# Design review: a nanobody against a chagasin-domain protein

The target was a proteinase inhibitor I42 chagasin domain-containing protein from Methanosarcinaceae, and the binder was a 116-residue nanobody.

Target sequence: MIKKPFTIQFPENPVSGFSWDIATSNGLQIMRDRFVPEDEEQTGSGGYRIWDIRVTSQGSQKITGTYRRGNQIASCFEINIDAE

Starting binder: EVQLVESGGGLVQPGRSLTLSCAASGFTFGDYQSGWYRQAPGKQRELVAAIYGGQRMTADSVKGRFTISRDNAKNSIYLQMNSLRPEDTALYYCAAFDHDKAKMYWGQGTQVTVSS

Structure prediction before any mutation:
Amino acid sequence: MIKKPFTIQFPENPVSGFSWDIATSNGLQIMRDRFVPEDEEQTGSGGYRIWDIRVTSQGSQKITGTYRRGNQIASCFEINIDAE
Amino acid sequence: EVQLVESGGGLVQPGRSLTLSCAASGFTFGDYQSGWYRQAPGKQRELVAAIYGGQRMTADSVKGRFTISRDNAKNSIYLQMNSLRPEDTALYYCAAFDHDKAKMYWGQGTQVTVSS
Repeated sequence: MIKKPFTIQFPENPVSGFSWDIATSNGLQIMRDRFVPEDEEQTGSGGYRIWDIRVTSQGSQKITGTYRRGNQIASCFEINIDAE
Repeated sequence: EVQLVESGGGLVQPGRSLTLSCAASGFTFGDYQSGWYRQAPGKQRELVAAIYGGQRMTADSVKGRFTISRDNAKNSIYLQMNSLRPEDTALYYCAAFDHDKAKMYWGQGTQVTVSS
């Protein structure tokens, strides 16, 4: 039986020109990648970038993300995942 | 009907510890991905730690200092925060994610302030 994926989300404002670029270690598979507006009635209000990620190997895995516009980096994250 | 209630926040000195608790009603944590997010003034809300089944996620910025746990009998999750730093100052939110509905449930938040 397929386990449900982990979900992570981070704020993203597409109007700014910045977007998240993520990378995963080999034991992770990105199942879904979407943007969800915070307020559908407000143009340009931003929202969240959402990833569904399945762990495909036991042990330690890593996700890294960079919030960038071209060569400009505004934010980074790194998340450690430990699977039994 | 779903409620998440955080507690355990407060003012502490750098290097000290706090334990945050989140009790759930209207659902069972064991069926949901659940965890902690935080938001400092002027910053984006970020993941701190989460648990789903036998899998844990931990932000690198708190790795080795913060530990998430779940007590299914009490339908609660906890965040043990050790070696607190001023940059850990934030409003901490308990959260649960319903994968079937693609919906995040949030608590009201509990303030943690790390200052001399």

The site centred on the target's C-terminal strand. Binder Gly54, Arg56, Thr58 and Asp60 paired backbone to backbone with target Glu84, Asp82, Asn80 and Glu78, respectively. Alongside, CDR2 side chains met a hydrophobic patch around target Phe6, while CDR1 and CDR3 lay against target Lys4 to Gln9.

All structures were computed models, and all binding outcomes were predictions drawn from them. Numbering is sequential along each chain, with no antibody scheme, and residues are the binder's unless marked as the target's. Each step edited the template, meaning the best design up to that point.

## The CDR3 rim

Step 1 made p.Ala102Asp, where alanine had only grazed target Arg34. Introduced into the template, it produced a predicted gain in binding and was carried forward. Asp102 formed a salt bridge with that arginine, the likely source of the gain. Elsewhere, Lys63 acquired a hydrogen bond to target Asn80, and Met57 lost contact with target Ile81.

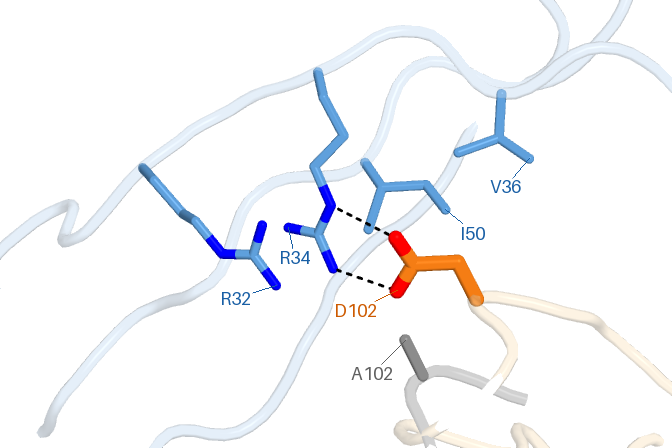
The p.Ala102Asp edit, with the old side chain gray, the new one orange, and target Arg32, Arg34, Val36 and Ile50 blue. These views use one predicted model apiece and draw its polar contacts as dashes; the discussion ignores those that don't recur across predictions.

## CDR2 and its neighbouring loops

Step 2 combined p.Gln55Leu + p.Thr58Tyr + p.Phe97Tyr + p.Asp102Ala. Gln55 had touched target Val55 and Ala83, and the other three had met target Asn80, Thr7 and Arg34, respectively. The result was no appreciable shift in predicted binding, so the template stood. Leu55 additionally reached target Phe6, both tyrosines kept the earlier contacts, and the salt bridge disappeared. Better hydrophobic packing may have offset the lost charge pair.

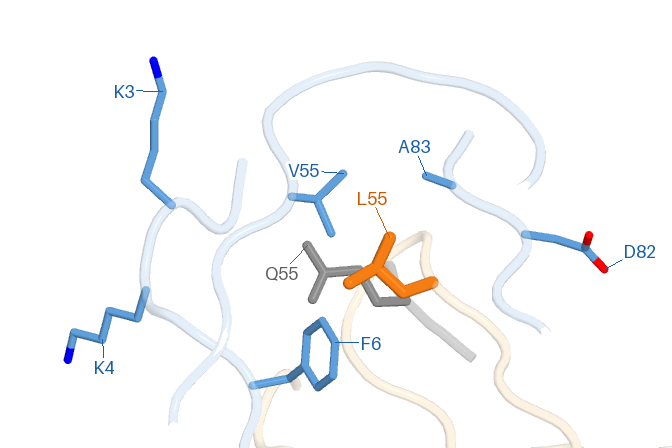
The p.Gln55Leu edit beside target Phe6, Val55 and Ala83.

Step 3 made p.Tyr52Met + p.Gly54Phe + p.Gln55Val + p.Phe97Thr. Tyr52 had covered target Lys4, Pro5 and Phe6, while the others had met target Glu84, Val55, Ala83 and Thr7. Assessed against the target, the variant gained predicted affinity and became the template. Met52 exchanged target Lys4 for Ile2, Phe54 kept the backbone bond, Val55 rested on target Val55, and Thr97 only brushed target Thr7. Valine plausibly suited the nonpolar patch better than glutamine, although no edit was isolated.

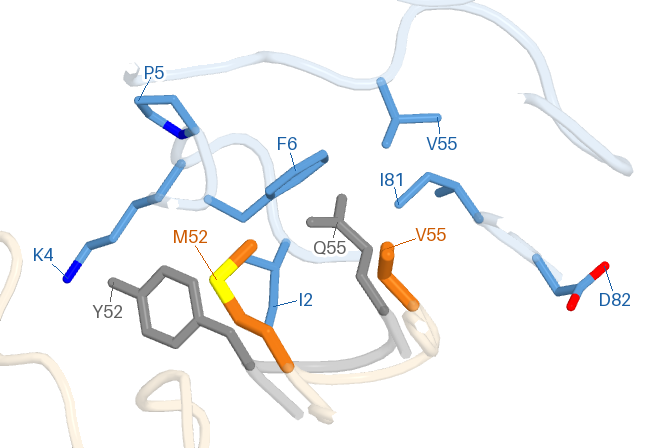
Edits p.Tyr52Met + p.Gln55Val near target Ile2, Pro5, Phe6 and Val55.

Step 4 tried p.Met52Phe + p.Val55Gln + p.Thr58Tyr + p.His99Tyr. The first two residues had sat on the patch, while Thr58 and His99 had bonded to the backbone of target Asn80 and Pro5. The variant was predicted to engage the target far less strongly than the template did. Phe52 met target Phe6 and Val55 but not Ile2 or Pro5, Tyr99 packed without the hydrogen bond, and Phe54 lost its bond to target Glu84. A rigid ring beside a polar glutamine may have unsettled that end of the strand pairing.

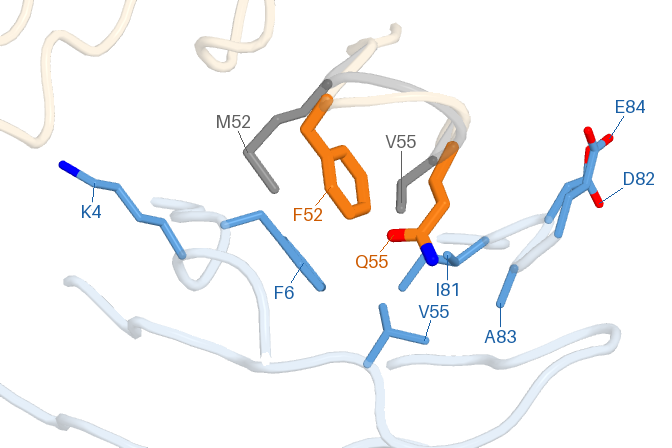
Edits p.Val55Gln + p.Met52Phe near target Phe6, Val55, Ala83 and Glu84.

Step 5 introduced p.Phe54Asn + p.Ala59Ile + p.His99Leu. Phe54 and His99 had bonded to the backbone of target Glu84 and Pro5, and Ala59 had skimmed target Glu78 to Asn80. With these edits, the complex was expected to be about as stable as before, and the template stayed. Asn54 kept the backbone bond, Ile59 made only glancing contacts, and Leu99 leaned on target Pro5. Neither the ring at 54 nor the hydrogen bond at 99 appeared essential.

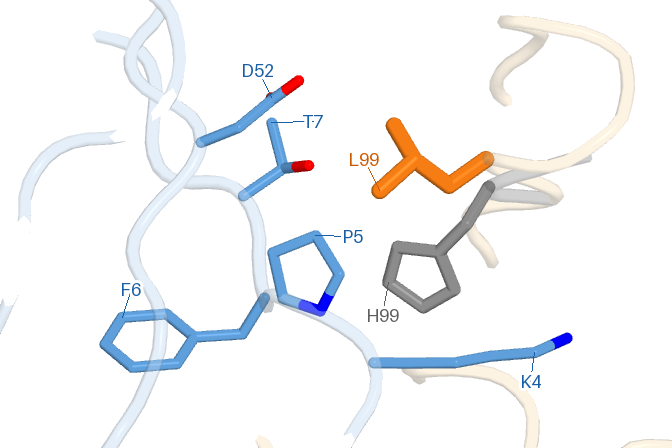
The p.His99Leu edit beside target Lys4, Pro5 and Thr7.

Step 6 made p.Gln33Leu + p.Phe54Gly + p.Arg56Thr + p.Asp102Ala. Gln33 had touched target Phe6 and hydrogen-bonded to the target Thr7 backbone, and Phe54 had paired with target Glu84. Salt bridges had linked Arg56 to target Glu84, and Asp102 to target Arg32 and Arg34. In the template, the edits produced a large predicted loss in binding. The strand pairing survived, but those salt bridges vanished and Leu33 scarcely reached target Thr7. Removing several polar contacts together probably accounted for the loss.

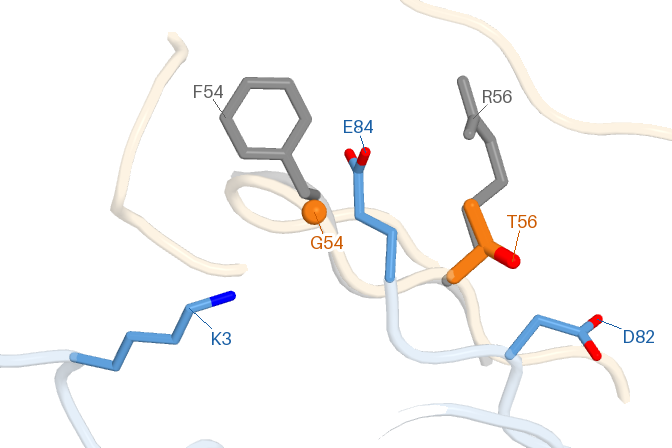
Edits p.Arg56Thr + p.Phe54Gly near target Lys3, Asp82 and Glu84.

Step 7 combined p.Phe29Leu + p.Met52Tyr + p.Phe54Gly. Phe29 had made no lasting target contact, Met52 had touched target Ile2, Pro5 and Phe6, and Phe54 had paired with target Glu84. What followed was an improvement in predicted binding, and this variant became the template. Tyr52 again covered target Lys4 to Phe6, Val55 gained target Phe6, Gly54 kept the pairing, and Leu29 stayed off the interface. Better packing may have outweighed the polar contacts lost with target Glu84, Pro5 and Arg32, though each edit's share was unresolved.

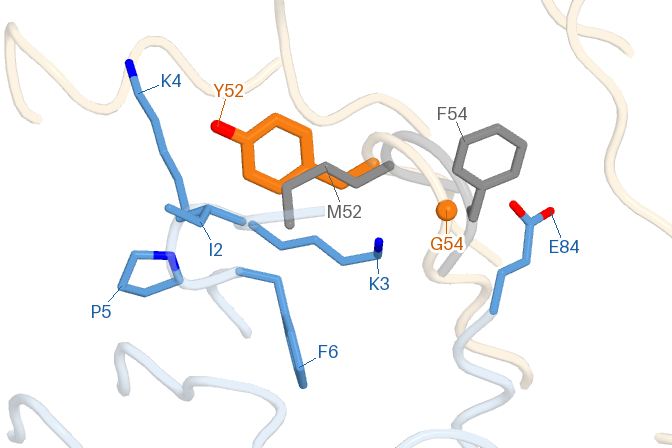
Edits p.Met52Tyr + p.Phe54Gly near target Lys4, Pro5, Phe6 and Glu84.

## The paired strand and the hydrophobic patch

Step 8 tried p.Tyr52Phe + p.Arg56Thr + p.Met57Phe + p.Thr58Tyr. Tyr52 had covered target Lys4 to Phe6, Met57 had touched target Phe6 and Ile81, and its neighbours had paired with target Asp82 and Asn80. Against the target, the variant showed a loss in predicted affinity. Phe57 added target Ile8 and Ile79, and the other positions kept their partners, so the contacts did not explain the decline.

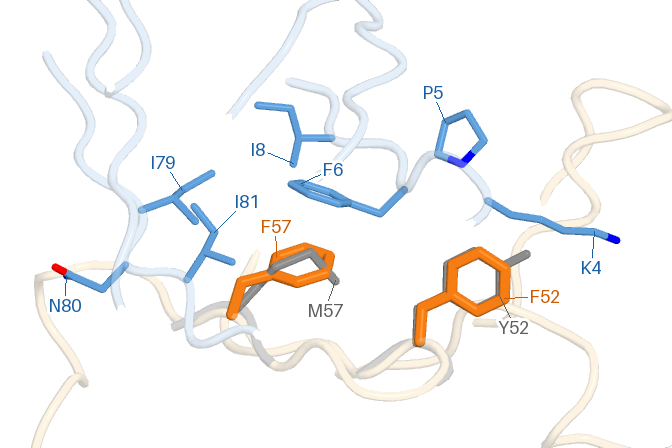
Edits p.Met57Phe + p.Tyr52Phe near target Pro5, Phe6, Ile8, Ile79 and Ile81.

Step 9 made p.Tyr52Asn + p.Gly54Ala + p.Arg56Lys + p.Thr58Arg, replacing the ring over target Lys4 to Phe6 and three strand-pairing residues. The modelled variant engaged the target less strongly than the template did. The pairing held, Arg58 formed a salt bridge with target Asp82, and Asn52 touched target Phe6 and bonded to the target Pro5 backbone. These additions apparently did not repay the reduced packing at 52 and the lost hydrogen bond from Lys63 to target Asn80.

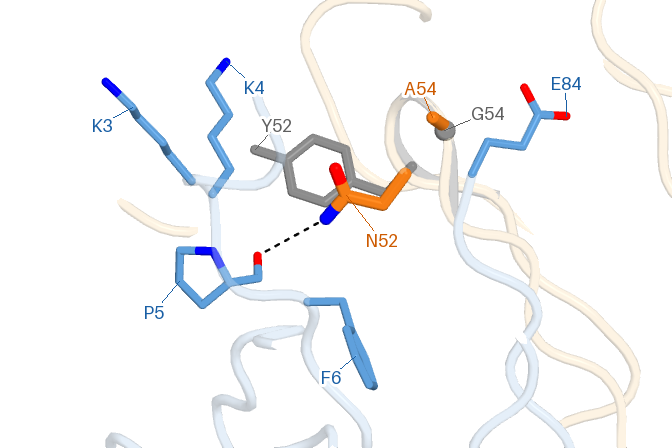
Edits p.Tyr52Asn + p.Gly54Ala near target Lys4, Pro5, Phe6 and Glu84.

Step 10 made p.Val55Ala alone, where valine had touched target Lys3, Phe6 and Val55. With this edit, the complex was expected to be less stable. Ala55 met target Phe6 and Ala83 but no longer reached target Lys3 or Val55. A lone methyl group was probably too small to fill this part of the patch.

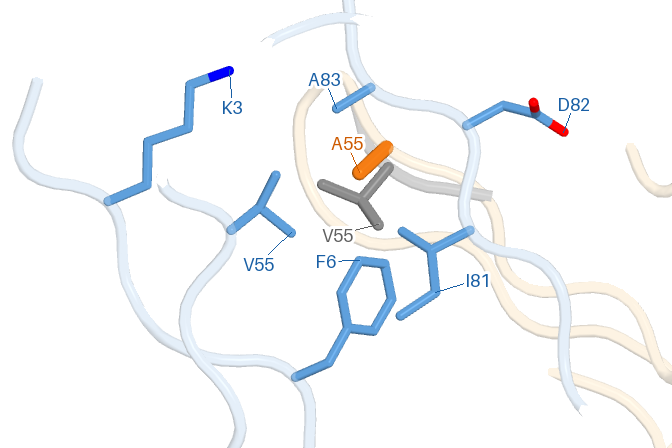
The p.Val55Ala edit among target Lys3, Phe6, Val55 and Ala83.

Step 11 introduced p.Gly54Asp + p.Arg56Gly + p.Met57Asp + p.His99Val. Gly54 and Arg56 had paired with target Glu84 and Asp82, Met57 had rested on target Phe6 and Ile81, and His99 had grazed target Pro5 and Thr7. Placed in the template, the edits produced a large predicted loss in binding. The binder could not be positioned reliably, leaving its contacts unknown. Plausible causes were a carboxylate facing the hydrophobic patch, added negative charge beside an acidic strand, and a flexible glycine within the pairing.

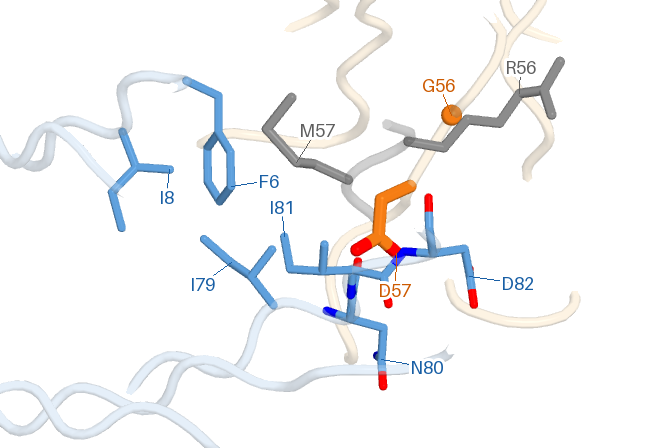
Edits p.Met57Asp + p.Arg56Gly, laid onto the template's pose, near target Phe6, Ile81 and Asp82.

## The strand and its CDR1 and CDR3 flanks

Step 12 combined p.Gln33Leu + p.Arg56Thr + p.Thr58Tyr, at residues that had bonded to the backbone of target Thr7, Asp82 and Asn80. The outcome was a steep decline in predicted binding. Both strand bonds persisted, but Leu33 touched target Phe6 without the hydrogen bond, and Val55 slipped off target Phe6 and Val55. The other two edits had accompanied a milder loss in step 8, which suggested, without proof, that the Gln33 amide helped to seat the binder.

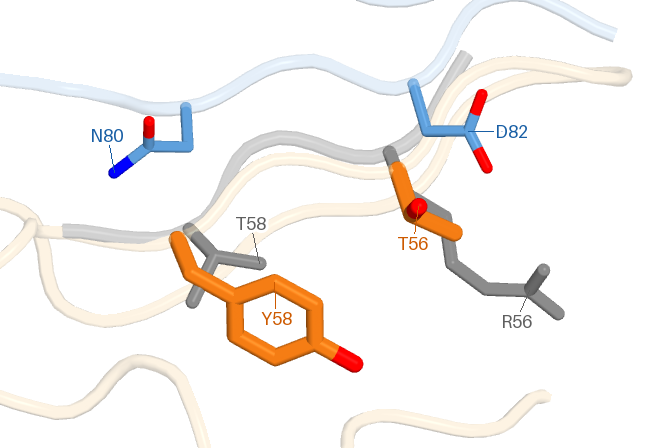
Edits p.Arg56Thr + p.Thr58Tyr opposite target Asn80 and Asp82.

Step 13 made p.Arg56Phe + p.Thr58Ile + p.Ala59Tyr + p.Met104Asp. The first three residues had run along target Glu78 to Asp82, and Met104 had lain against target Gln9. Evaluated against the target, the variant lost predicted affinity. Phe56, Ile58 and Tyr59 added packing with target Glu84, Asn80 and Phe77, respectively, and Asp104 hydrogen-bonded to target Gln9. The contacts offered no clear cause, though hydrophobic groups may have gained little on the strand's polar face.

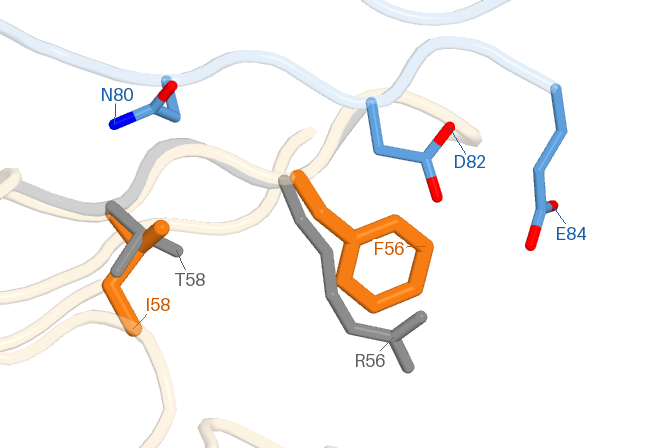
Edits p.Arg56Phe + p.Thr58Ile opposite target Asn80, Asp82 and Glu84.

Step 14 tried p.Val55Ile + p.Arg56Thr + p.Thr58Tyr + p.Asp102Ser. Val55 had touched target Lys3, Phe6 and Val55, the next two had paired with the strand, and Asp102 had bridged to target Arg34. The variant was computed to engage the target less strongly than the template did. The pairing remained, but Ile55 touched only target Val55 and Ser102 found no stable partner. Losing the salt bridge probably contributed, consistent with step 1.

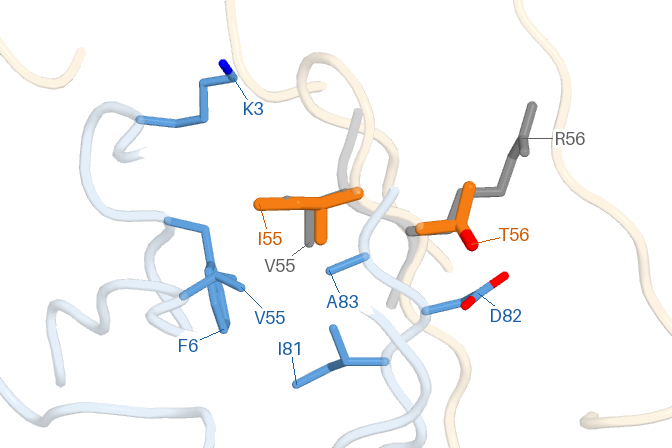
Edits p.Val55Ile + p.Arg56Thr near target Lys3, Phe6, Val55 and Asp82.

Step 15 introduced p.Gln33Thr + p.Gly54Arg + p.Met57Glu. Gln33 and Gly54 had bonded to target Thr7 and Glu84, and Met57 had contacted target Phe6 and Ile81. With these edits, the complex was expected to be much less stable. No dependable binding geometry emerged. As in step 11, an acid at 57 would have faced nonpolar residues, and threonine may have been too short to replace the Gln33 hydrogen bond.

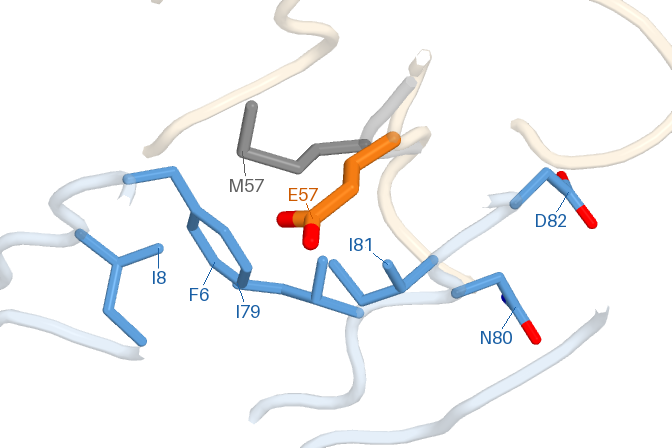
The p.Met57Glu edit, laid onto the template's pose, near target Phe6, Ile8, Ile79 and Ile81.

## The CDR2 turn

Step 16 made p.Tyr52His + p.Val55Met + p.Arg56His. Tyr52 and Val55 had together covered target Lys3 to Phe6 and target Val55, and Arg56 had paired with target Asp82. Introduced into the template, the edits produced a large predicted loss in binding. His52 missed target Pro5, Met55 added target Ala83, and His56 kept the backbone bond. These modest changes, with some contacts gained elsewhere, did not explain the size of the loss.

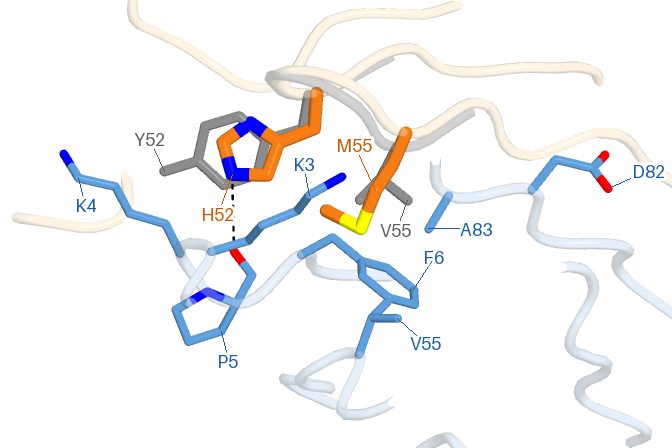
Edits p.Val55Met + p.Tyr52His near target Lys4, Pro5, Phe6, Val55 and Ala83.

Step 17 combined p.Tyr52Asp + p.Gly54Arg + p.Val55Ile + p.Asp102Tyr. Tyr52 and Val55 had packed around target Phe6, Gly54 had paired with target Glu84, and Asp102 had bridged to target Arg34. The edits brought a decline in predicted binding. Asp52 hardly met target Pro5 and Phe6, Arg54 leaned on target Glu84, and Ile55 lost target Lys3. Tyr102 lay against target Arg32 and Arg34, hydrogen-bonding to the former. Thinner packing at 52 and the missing salt bridge were the likely costs.

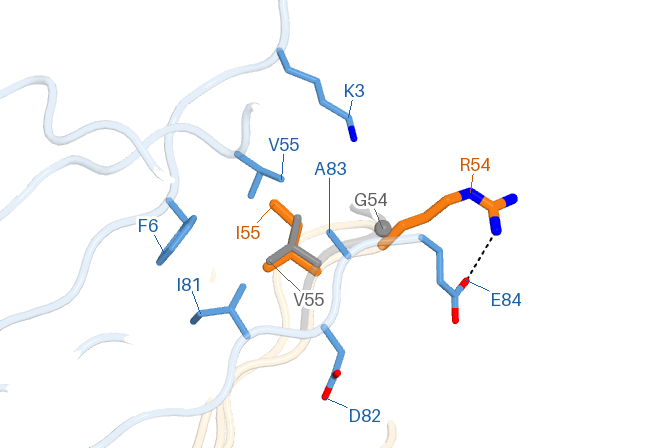
Edits p.Val55Ile + p.Gly54Arg near target Lys3, Phe6, Val55 and Glu84.

## The whole interface

The best design came from step 7 and was predicted to bind far better than the start. Its net edits were p.Phe29Leu + p.Gln55Val + p.Phe97Thr + p.Ala102Asp.

Final binder: EVQLVESGGGLVQPGRSLTLSCAASGFTLGDYQSGWYRQAPGKQRELVAAIYGGVRMTADSVKGRFTISRDNAKNSIYLQMNSLRPEDTALYYCAATDHDKDKMYWGQGTQVTVSS

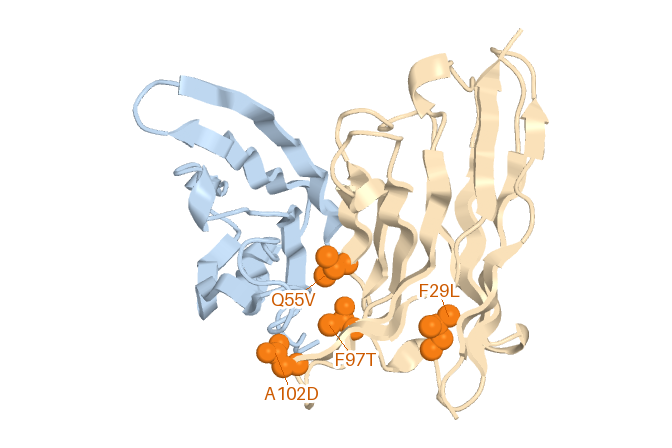
The final complex, with the target pale blue, the binder pale orange, and side chains that differ from the start as orange spheres.

The predictions favored a binder that paired with the target's C-terminal strand through positions 54, 56, 58 and 60, and covered the patch around target Phe6 with Tyr52, Val55 and Met57. Position 55 appeared to want a medium-sized hydrophobic side chain, with valine preferred to alanine. On the flanks, the models favored a glutamine amide at 33 for the target Thr7 backbone and an acid at 102 for target Arg34. Only the preferences at 55 and 102 rested on single edits.

The predictions argued against an acid at 57, a small polar residue at 52, or replacing Gln33. They also favored keeping Arg56 beside the acidic strand, since every variant without it fell behind, though always with other edits present. Positions 54, 58, 59 and 99 tolerated some change, but extra contacts alone were a poor guide to predicted affinity.